We begin with an antibody Fv sitting against the strands and neighbouring loops of a cadherin domain from human Cadherin-23.

The target sequence is: HFFDTYLLISEDTPVGSSVTQLLAQDMDNDPLVFGVSGEEASRFFAVEPDTGVVWLRQPLDRETKSEFTVEFSVSDHQGVITRKVNIQVGDVNDNAPTF

The starting design is: VH: QVQLVQSGAEVKKPGASVKVSCKASGYTFTGSTLNWMRQAPGQGLEWMGWIIPSADFAKYADKFQGRVTFTLDTSISTAYMELSRLRSDDTAVYYCARRLRGTRLALGYWGQGTLVTVSS VL: DVVMTQSPLSLPVTLGQPASISCRSSQSIDPSKPLNLLHWYLQKPGQSPQLLIYKISNRFSGVPDRFSGSGSGTDFTLKISRVEAEDVGVYYCMQVNVYSATFGQGTKLEIK

Predicted structure:
């Protein structure tokens, strides 16, 4: 169980910065494993598998690409849930998505 | 049991490079981050950076940016640290370490260390 | 970047007596947030460092209850209620933020 959200990330965000943290609640309290899928999304974002922290790998440029639709995942021992998160490139950071 | 086994001691000349390996076992290699530290003789610990094996993505401490590279061979659950343009003050014991799962850099599992000596 | 300052740098202690090691950060650390944490390590002579205390006050598995950690804001303390011979070594605090980690200079504890 988790919720979809939208993120706004500043185009000035330096490469190597954390940009959000994926949050998920497992009703059984199992260890969770976070990920990101898609070739483009993986070029721009890296996910720490155990904490859900998302790191920026490439510079953002609003004129080149002002929006990403990124598929994040969370898995436990029983299955994998994916959600698409809309990330807009702008002047401010937004709140973390919740799974 | 989580284990991190590092390559053996090395002696290098100034200007050379060194590549230290860290072979992981007892956990899913791509399920955590791996950190690198060093310790000069008689000195304190210094964090060099980390790598996320699942993403092949590394972050380096500013002091080492441009001279250090972290790489992986996930097929053998092994991480590598390469430090280039060695100077005598790079003489140190180099450690790899894995954090406790779900924590921020609480480094619960350490390799045995690799002594790198840089001398002319 | 965060600068971590430990005191004392050398700590001679009589067996069975308490010891206290201080760690001050240049930036406030909020223990309620998982991305900004403070940990303690012991490096015994000839060994790799070992985790003692994580997230300010949690003892790692196998660490005796004579070790305790506390603190908030910029000031953190590791206490040993009764020093034993096996406690000899160098103690490091480590501050973690979202981007990096920084060790203190170390405190060498020795039996006098």
């Amino acid at each position: 169980h988790f919720f979809d959200t939208y993120l706004l990330i500043s185009e000035d965000t330096p490469v190597g910065s954390s940009v959000t943290q994926l949050l998920a609640q497992d009703m059984d309290n199992d260890p969770l494993v976070f990920g990101v899928s898609g070739e483009e999304a993986s070029r721009f974002f890296a996910v720490e598998p155990d904490t859900g922290v998302v790191w920026l790998r490439q510079p953002l440029d609003r004129e080149t690409k002002s929006e990403f639709t990124v598929e994040f995942s969370v898995s436990d021992h029983q299955g994998v849930i994916t959600r698409k998160v809309n990330i807009q490139v702008g002047d401010v950071n937004d709140n973390a998505p919740t799974f | 049991q989580v284990q991190l086994v590092q390559s053996g001691a090395e002696v290098k000349k100034p200007g050379a490079s060194v590549k230290v390996s860290c072979k992981a076992s007892g956990y899913t290699f791509t399920g955590s981050t791996l950190n690198w530290m060093r310790q000069a003789p008689g000195q304190g610990l210094e964090w060099m950076g980390w790598i996320i094996p699942s993403a092949d993505f590394a972050k380096y401490a500013d002091k080492f940016q441009g001279r250090v590279t972290f790489t992986l061979d996930t097929s053998i659950s092994t991480a590598y640290m390469e430090l280039s343009r060695l100077r005598s003050d790079d003489t140190a014991v180099y450690y790899c370490a894995r954090r406790l799962r779900g924590t921020r850099l609480a480094l619960g599992y350490w390799g045995q260390g690799t002594l790198v000596t840089v001398s002319s | 970047d965060v600068v971590m300052t430990q005191s004392p740098l050398s700590l001679p202690v009589t067996l069975g007596q308490p010891a206290s090691i201080s760690c001050r950060s240049s930036q406030s650390i909020d223990p309620s947030k998982p991305l900004n944490l403070l940990h303690w390590y012991l490096q015994k002579p000839g060994q790799s460092p070992q985790l003692l205390i994580y997230k300010i006050s949690n003892r790692f598995s196998g660490v005796p209850d004579r070790f305790s950690g506390s603190g908030s804001g910029t000031d953190f303390t590791l206490k040993i209620s009764r020093v034993e011979a096996e406690d000899v070594g160098v103690y490091y605090c480590m501050q973690v933020n979202v981007y990096s980690a920084t060790f203190g200079q170390g405190t060498k504890l020795e039996i006098k």

Every structure and outcome here is computed, and none is measured. Residues are numbered sequentially along each chain, without an antibody numbering scheme.

In CDR-H2, heavy Trp50 and Phe57 rest against target Trp55, as does light Tyr99 from CDR-L3. Heavy Phe57 also meets target Ala46 and Arg57, and heavy Ile52 lies against target Glu48. From CDR-H3, heavy Arg99 forms salt bridges with target Glu48 and Asp50, and heavy Arg104 also pairs with that glutamate. Each step alters the best design so far, which we call the parent.

Our first step combines heavy R99L with light N97D, and the predicted verdict is improved binding. Heavy Leu99 gives up the arginine's salt bridges and simply leans on target Asp50. That aspartate loses its hydrogen bond to the heavy Gly102 backbone but gains bonds from heavy Ser32 and Thr33, which may compensate. Light residue 97, in CDR-L3, has no consistent contact before or after. We cannot divide the credit, and both changes go forward.

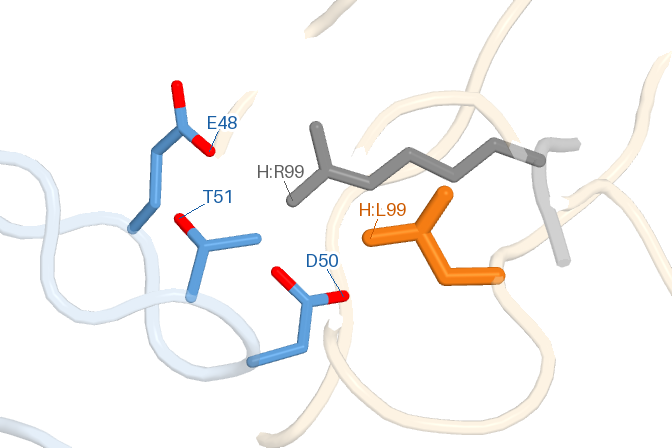
Heavy R99L, with the old side chain gray, the new one orange, and target Glu48, Asp50 and Thr51 blue. Each close-up shows one of several predicted models, with close polar atoms joined by dashes; the text follows the consensus of the predictions, so the two can differ.

It seems from the prediction that heavy G31D, placed in the parent's CDR-H1, is favorable to binding. The glycine only grazes target Val33, Pro49 and Asp50, whereas the aspartate settles against the valine. The benefit probably comes from having a side chain to cover that surface. We keep the change.

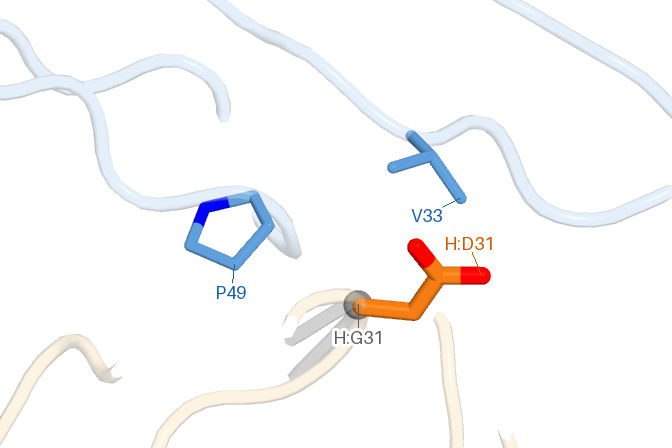
Heavy G31D beside target Val33 and Pro49.

Next is the binder carrying heavy S32D and A55V, which is predicted to underperform the parent by a wide margin. Heavy Ser32 hydrogen-bonds to target Asp50, but the aspartate merely brushes target Pro49, and neighbouring heavy Asp31 comes off target Val33. Heavy Val55 keeps alanine's contacts with target Ala46 and Arg57. Replacing a donor with an acid near another acid is the likelier culprit, though neither change is tested alone. Both are dropped.

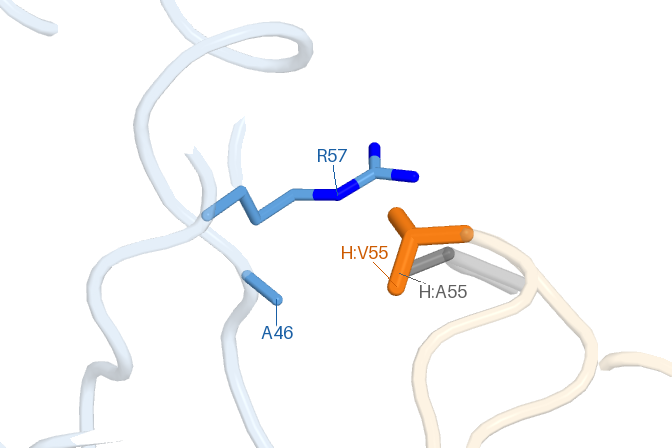
Heavy A55V with target Ala46 and Arg57.

The computed verdict on heavy D31Y is essentially unchanged binding. Tyrosine lies against target Val33 just as aspartate does, suggesting that covering the valine matters more here than carrying a charge. The parent keeps its aspartate.

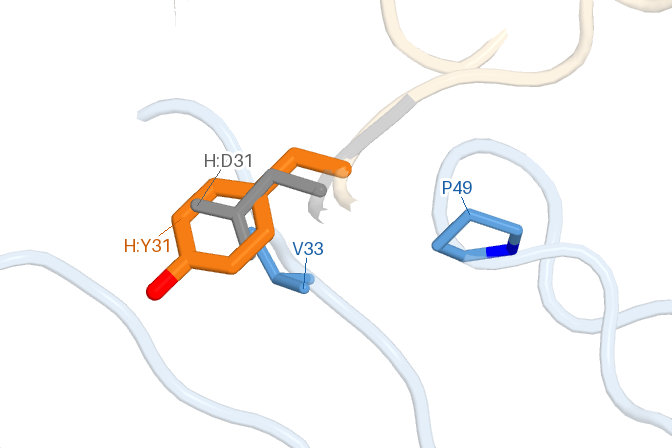
Heavy D31Y beside target Val33 and Pro49.

Heavy I52H and light L35H, placed together in the parent, are predicted to be highly unfavorable to binding. In the parent, heavy Ile52 contacts target Val47 and Glu48, while light Leu35, in CDR-L1, contacts target Gln21 and Val53. The variant cannot be placed reliably on the target, so we have no new contacts to read. Polar rings may fit poorly where aliphatic side chains sat, but either change could be responsible, and we keep neither.

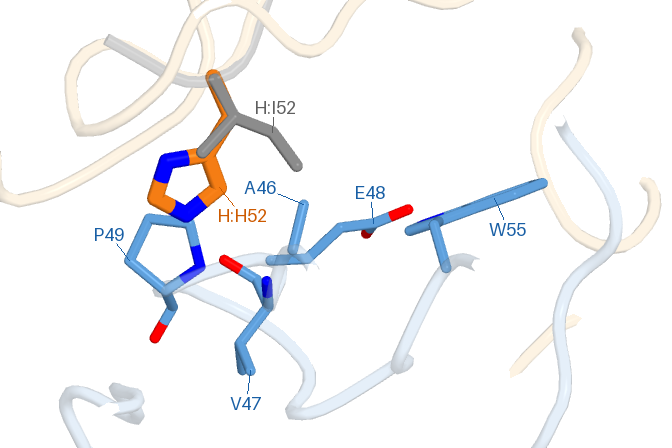
Heavy I52H, with the variant laid onto the parent's pose, among target Ala46, Val47, Glu48, Pro49 and Trp55.

Now take the binder carrying heavy R101S in CDR-H3, which roughly matches the parent in predicted binding. Serine preserves the arginine's contact with target Pro31. Among the shifts around it, target Glu48 trades its salt bridge with heavy Arg104 for a hydrogen bond with heavy Thr33, and heavy Thr103 and Leu105 replace Arg104 against target Thr51. Gains and losses may cancel, and the parent stands.

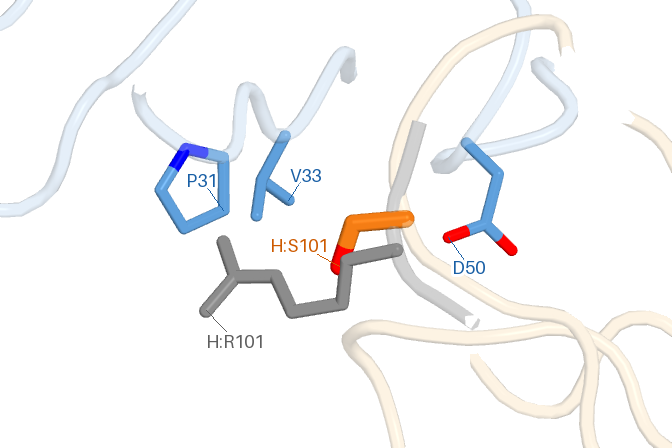
Heavy R101S with target Pro31, Val33 and Asp50.

For heavy F57I, the predicted verdict is greatly reduced binding. The phenylalanine spans target Ala46, Trp55 and Arg57, and with isoleucine no dependable arrangement of the complex emerges. A broad, flat ring suits tryptophan and arginine neighbours, and a shorter, branched side chain presumably cannot cover the same surface, however hydrophobic it is. Phenylalanine stays.

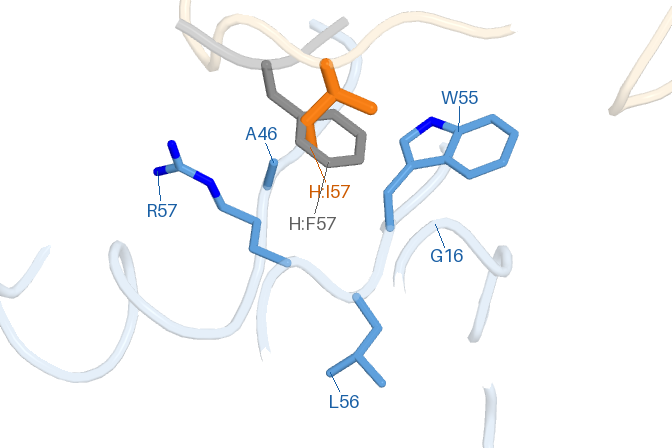
Heavy F57I with target Gly16, Ala46, Trp55, Leu56 and Arg57.

It seems that heavy L99E, modelled in the parent, is unfavorable to binding. Where leucine rests against target Asp50, glutamate brings a negative charge close to both target Glu48 and Asp50. Repulsion is the natural explanation, and a new salt bridge from heavy Arg101 to that aspartate apparently fails to offset it. We retain leucine.

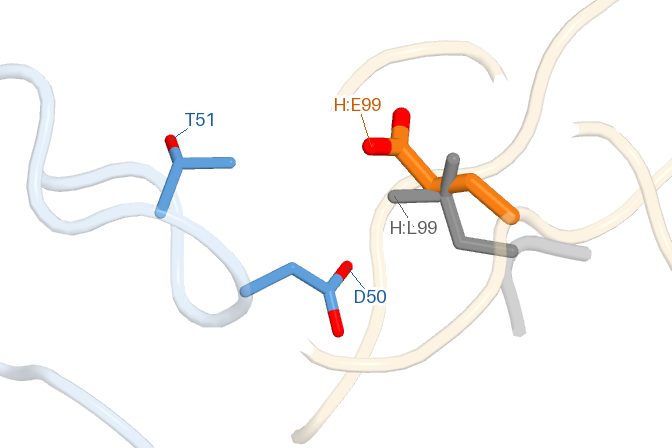
Heavy L99E near target Asp50 and Thr51.

Here is the binder carrying heavy T30L, which is expected to bind about as well as the parent. Both side chains only skim target Pro49, so this CDR-H1 position appears too peripheral for the extra hydrophobic surface to count. The change is left behind.

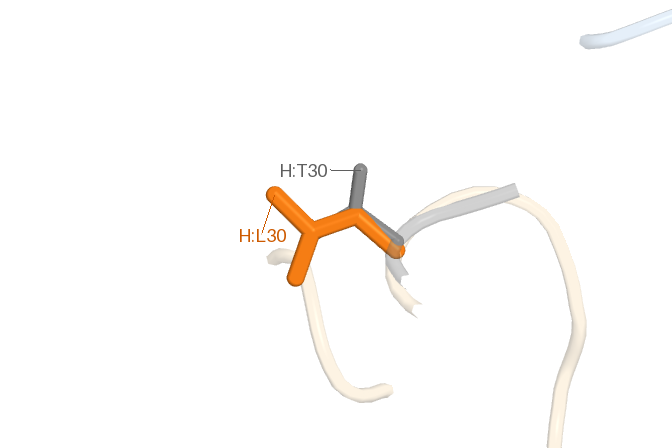
Heavy T30L, with no target residue close enough to be drawn.

The verdict on light V96I, in CDR-L3, is improved predicted binding. Neither valine nor isoleucine holds a contact with the target, and the differences appear in the heavy chain. Heavy Thr33 gains a hydrogen bond to target Glu48, heavy Asp56 a backbone hydrogen bond to target Arg57, and heavy Arg101 a salt bridge to target Asp50. Meanwhile, that aspartate loses its contacts with heavy Leu99 and the heavy Thr33 backbone, and heavy Ile52 leaves target Val47. The larger side chain may nudge the loops from within, though the contacts do not show how. This becomes the parent.

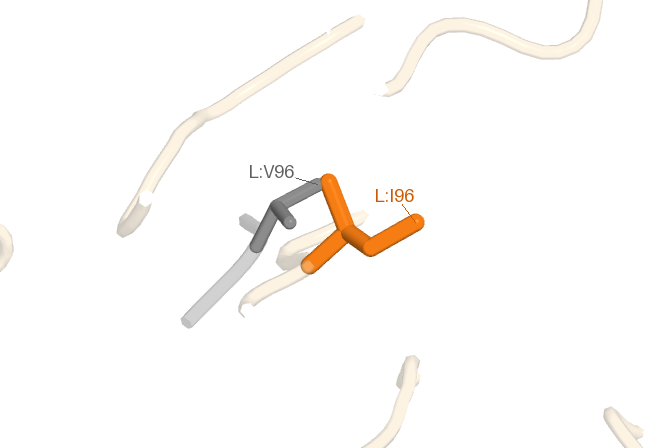
Light V96I, with no target residue near enough to appear.

Placed in this parent, heavy G102K is predicted to be unfavorable to binding. The glycine backbone here hydrogen-bonds to target Asp50. Lysine loses that bond and makes only glancing contact with target Asn29 and Pro31, and the bond from heavy Asp56 to target Arg57 also goes. Glycine may allow a CDR-H3 shape that lysine disfavors, and it stays.

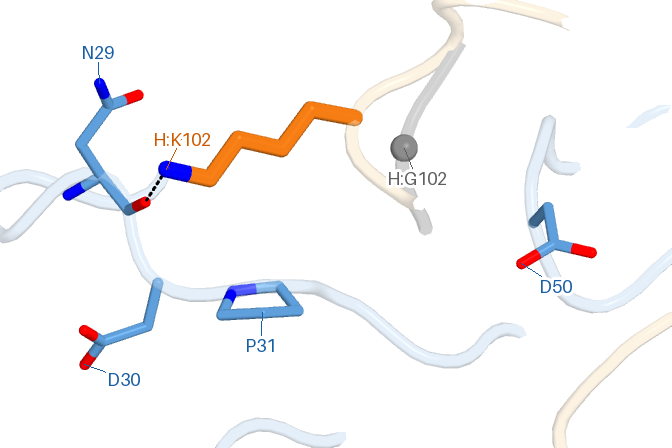
Heavy G102K with target Asn29, Asp30, Pro31 and Asp50.

Consider the binder carrying heavy S54Y in CDR-H2, which underperforms the parent in computed binding. Serine scarcely reaches the target, while tyrosine lies against target Val36, Val47 and Pro49 and hydrogen-bonds to the Val47 backbone. But heavy Ala55 comes away from target Ala46, and heavy Asp56 and Gly102 lose their backbone bonds to the target. Making room for the ring seems to cost more than its contacts return, so we discard it.

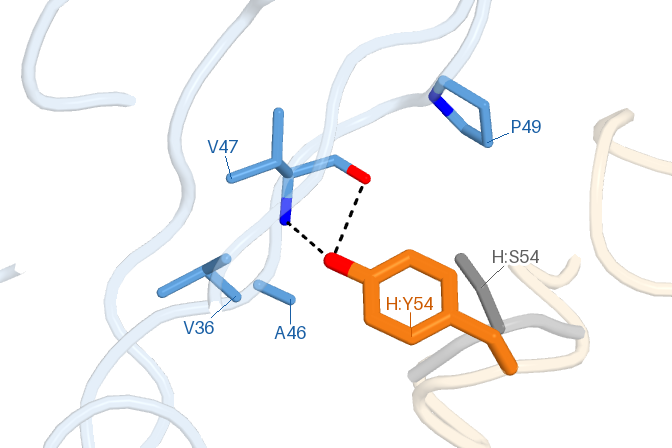
Heavy S54Y among target Val36, Ala46, Val47 and Pro49.

On heavy L105E, the modelled verdict is reduced binding. This CDR-H3 leucine only brushes target Thr51, and glutamate finds no lasting partner. Elsewhere, heavy Arg101 and Gly102 lose their polar links to target Asp50, as does heavy Asp56 to target Arg57. Added negative charge may unsettle a loop that faces an acidic patch. The parent is retained.

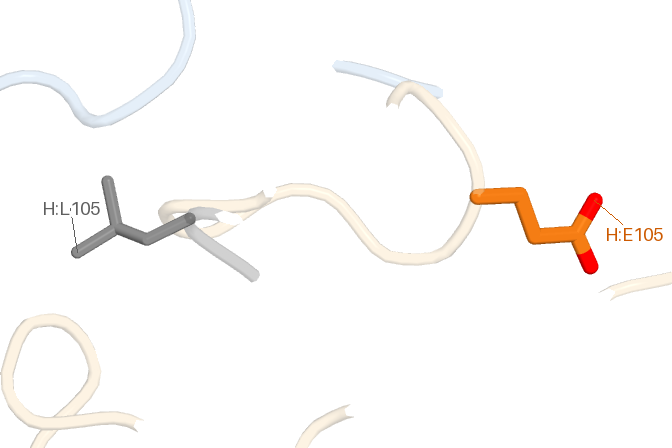
Heavy L105E, with the parent laid onto the new pose and no target residue close enough to be drawn.

It seems that light V98I, placed in the parent's CDR-L3, is inconsequential for predicted binding. Both residues sit against target Val53 and Trp55, so valine probably supplies enough hydrophobic surface already. New contacts from heavy Ile52 to target Val47 and heavy Thr103 to target Thr51 bring no clear benefit, and we stay with valine.

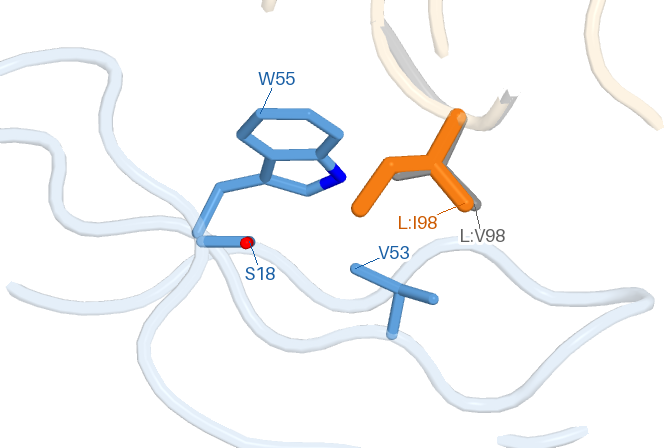
Light V98I beside target Ser18, Val53 and Trp55.

Now we have the binder carrying heavy R101L, which is predicted to fall short of the parent. Leucine still meets target Pro31 but cannot form the salt bridge to target Asp50, and the backbone bonds from heavy Asp56 and Gly102 disappear too. Serine may have been tolerated here because the earlier parent had no such bridge to lose. Arginine remains.

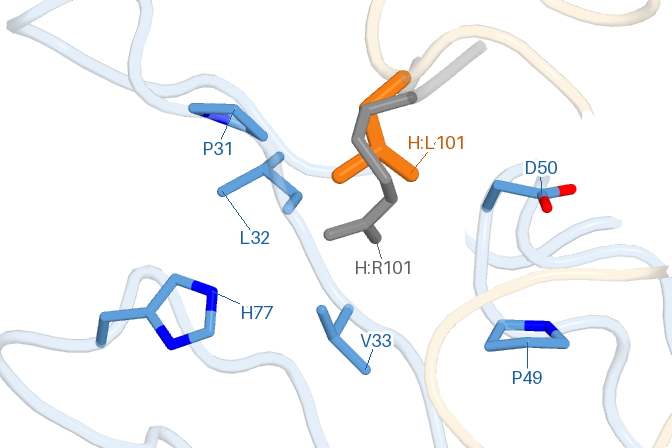
Heavy R101L with nearby target residues including Pro31, Val33 and Asp50.

The computed verdict on heavy T33R, in CDR-H1, is reduced binding. Threonine's hydrogen bond to target Glu48 becomes a salt bridge, but heavy Arg101 shifts its packing from target Pro31 to Asp50, and heavy Asp56 loses its bond to target Arg57. The charge is complementary, yet the longer side chain may disturb the surrounding fit. We keep threonine.

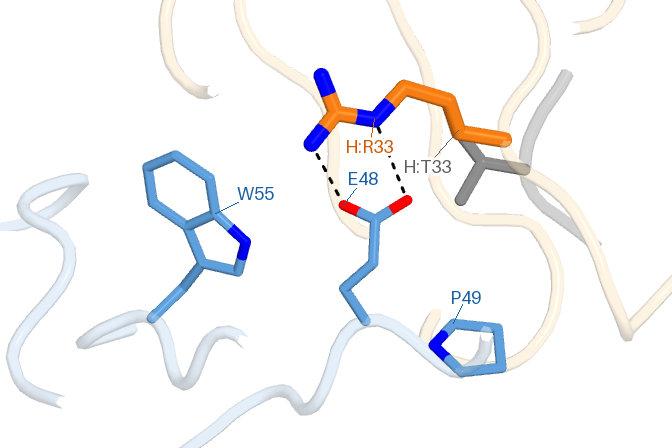
Heavy T33R with target Glu48, Pro49 and Trp55.

The best design therefore carries heavy G31D and R99L with light V96I and N97D. It is predicted to bind far better than the start, and its interface is modelled with confidence.

Its sequence is: VH: QVQLVQSGAEVKKPGASVKVSCKASGYTFTDSTLNWMRQAPGQGLEWMGWIIPSADFAKYADKFQGRVTFTLDTSISTAYMELSRLRSDDTAVYYCARLLRGTRLALGYWGQGTLVTVSS VL: DVVMTQSPLSLPVTLGQPASISCRSSQSIDPSKPLNLLHWYLQKPGQSPQLLIYKISNRFSGVPDRFSGSGSGTDFTLKISRVEAEDVGVYYCMQIDVYSATFGQGTKLEIK

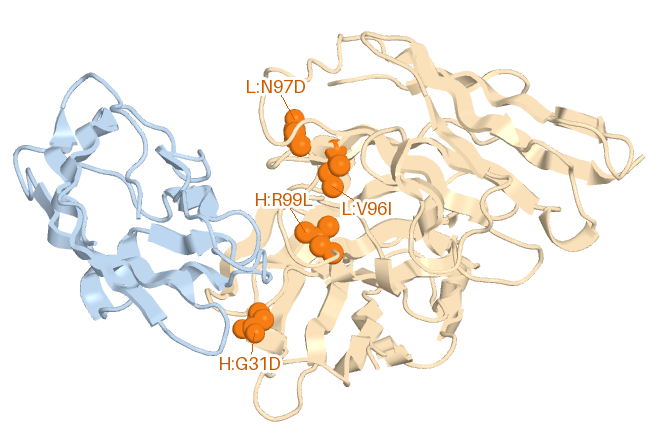
The whole final complex, with the target pale blue, the binder pale orange and the side chains that differ from the start as orange spheres.

So what does this target want? Around target Trp55, the predictions favor aromatic and hydrophobic cover. The ring of heavy Phe57 has the clearest support, and heavy Trp50, light Tyr99 and a valine or isoleucine at light 98 complete the patch. Aliphatic residues at heavy 52 and light 35 fare much better than a pair of histidines. Target Val33 is better met by aspartate or tyrosine than by glycine at heavy 31, and isoleucine at light 96 appears to help indirectly.

At target Glu48 and Asp50, the predictions favor compact hydrogen-bond donors and a well-placed positive charge: heavy Thr33, the backbone of heavy Gly102, and heavy Arg101, with neutral leucine serving at heavy 99. They argue against acids at heavy 99 and 105, and probably 32. They also argue against bulky replacements at heavy 33, 54 and 102, where even an attractive new contact can come at the expense of those already in place.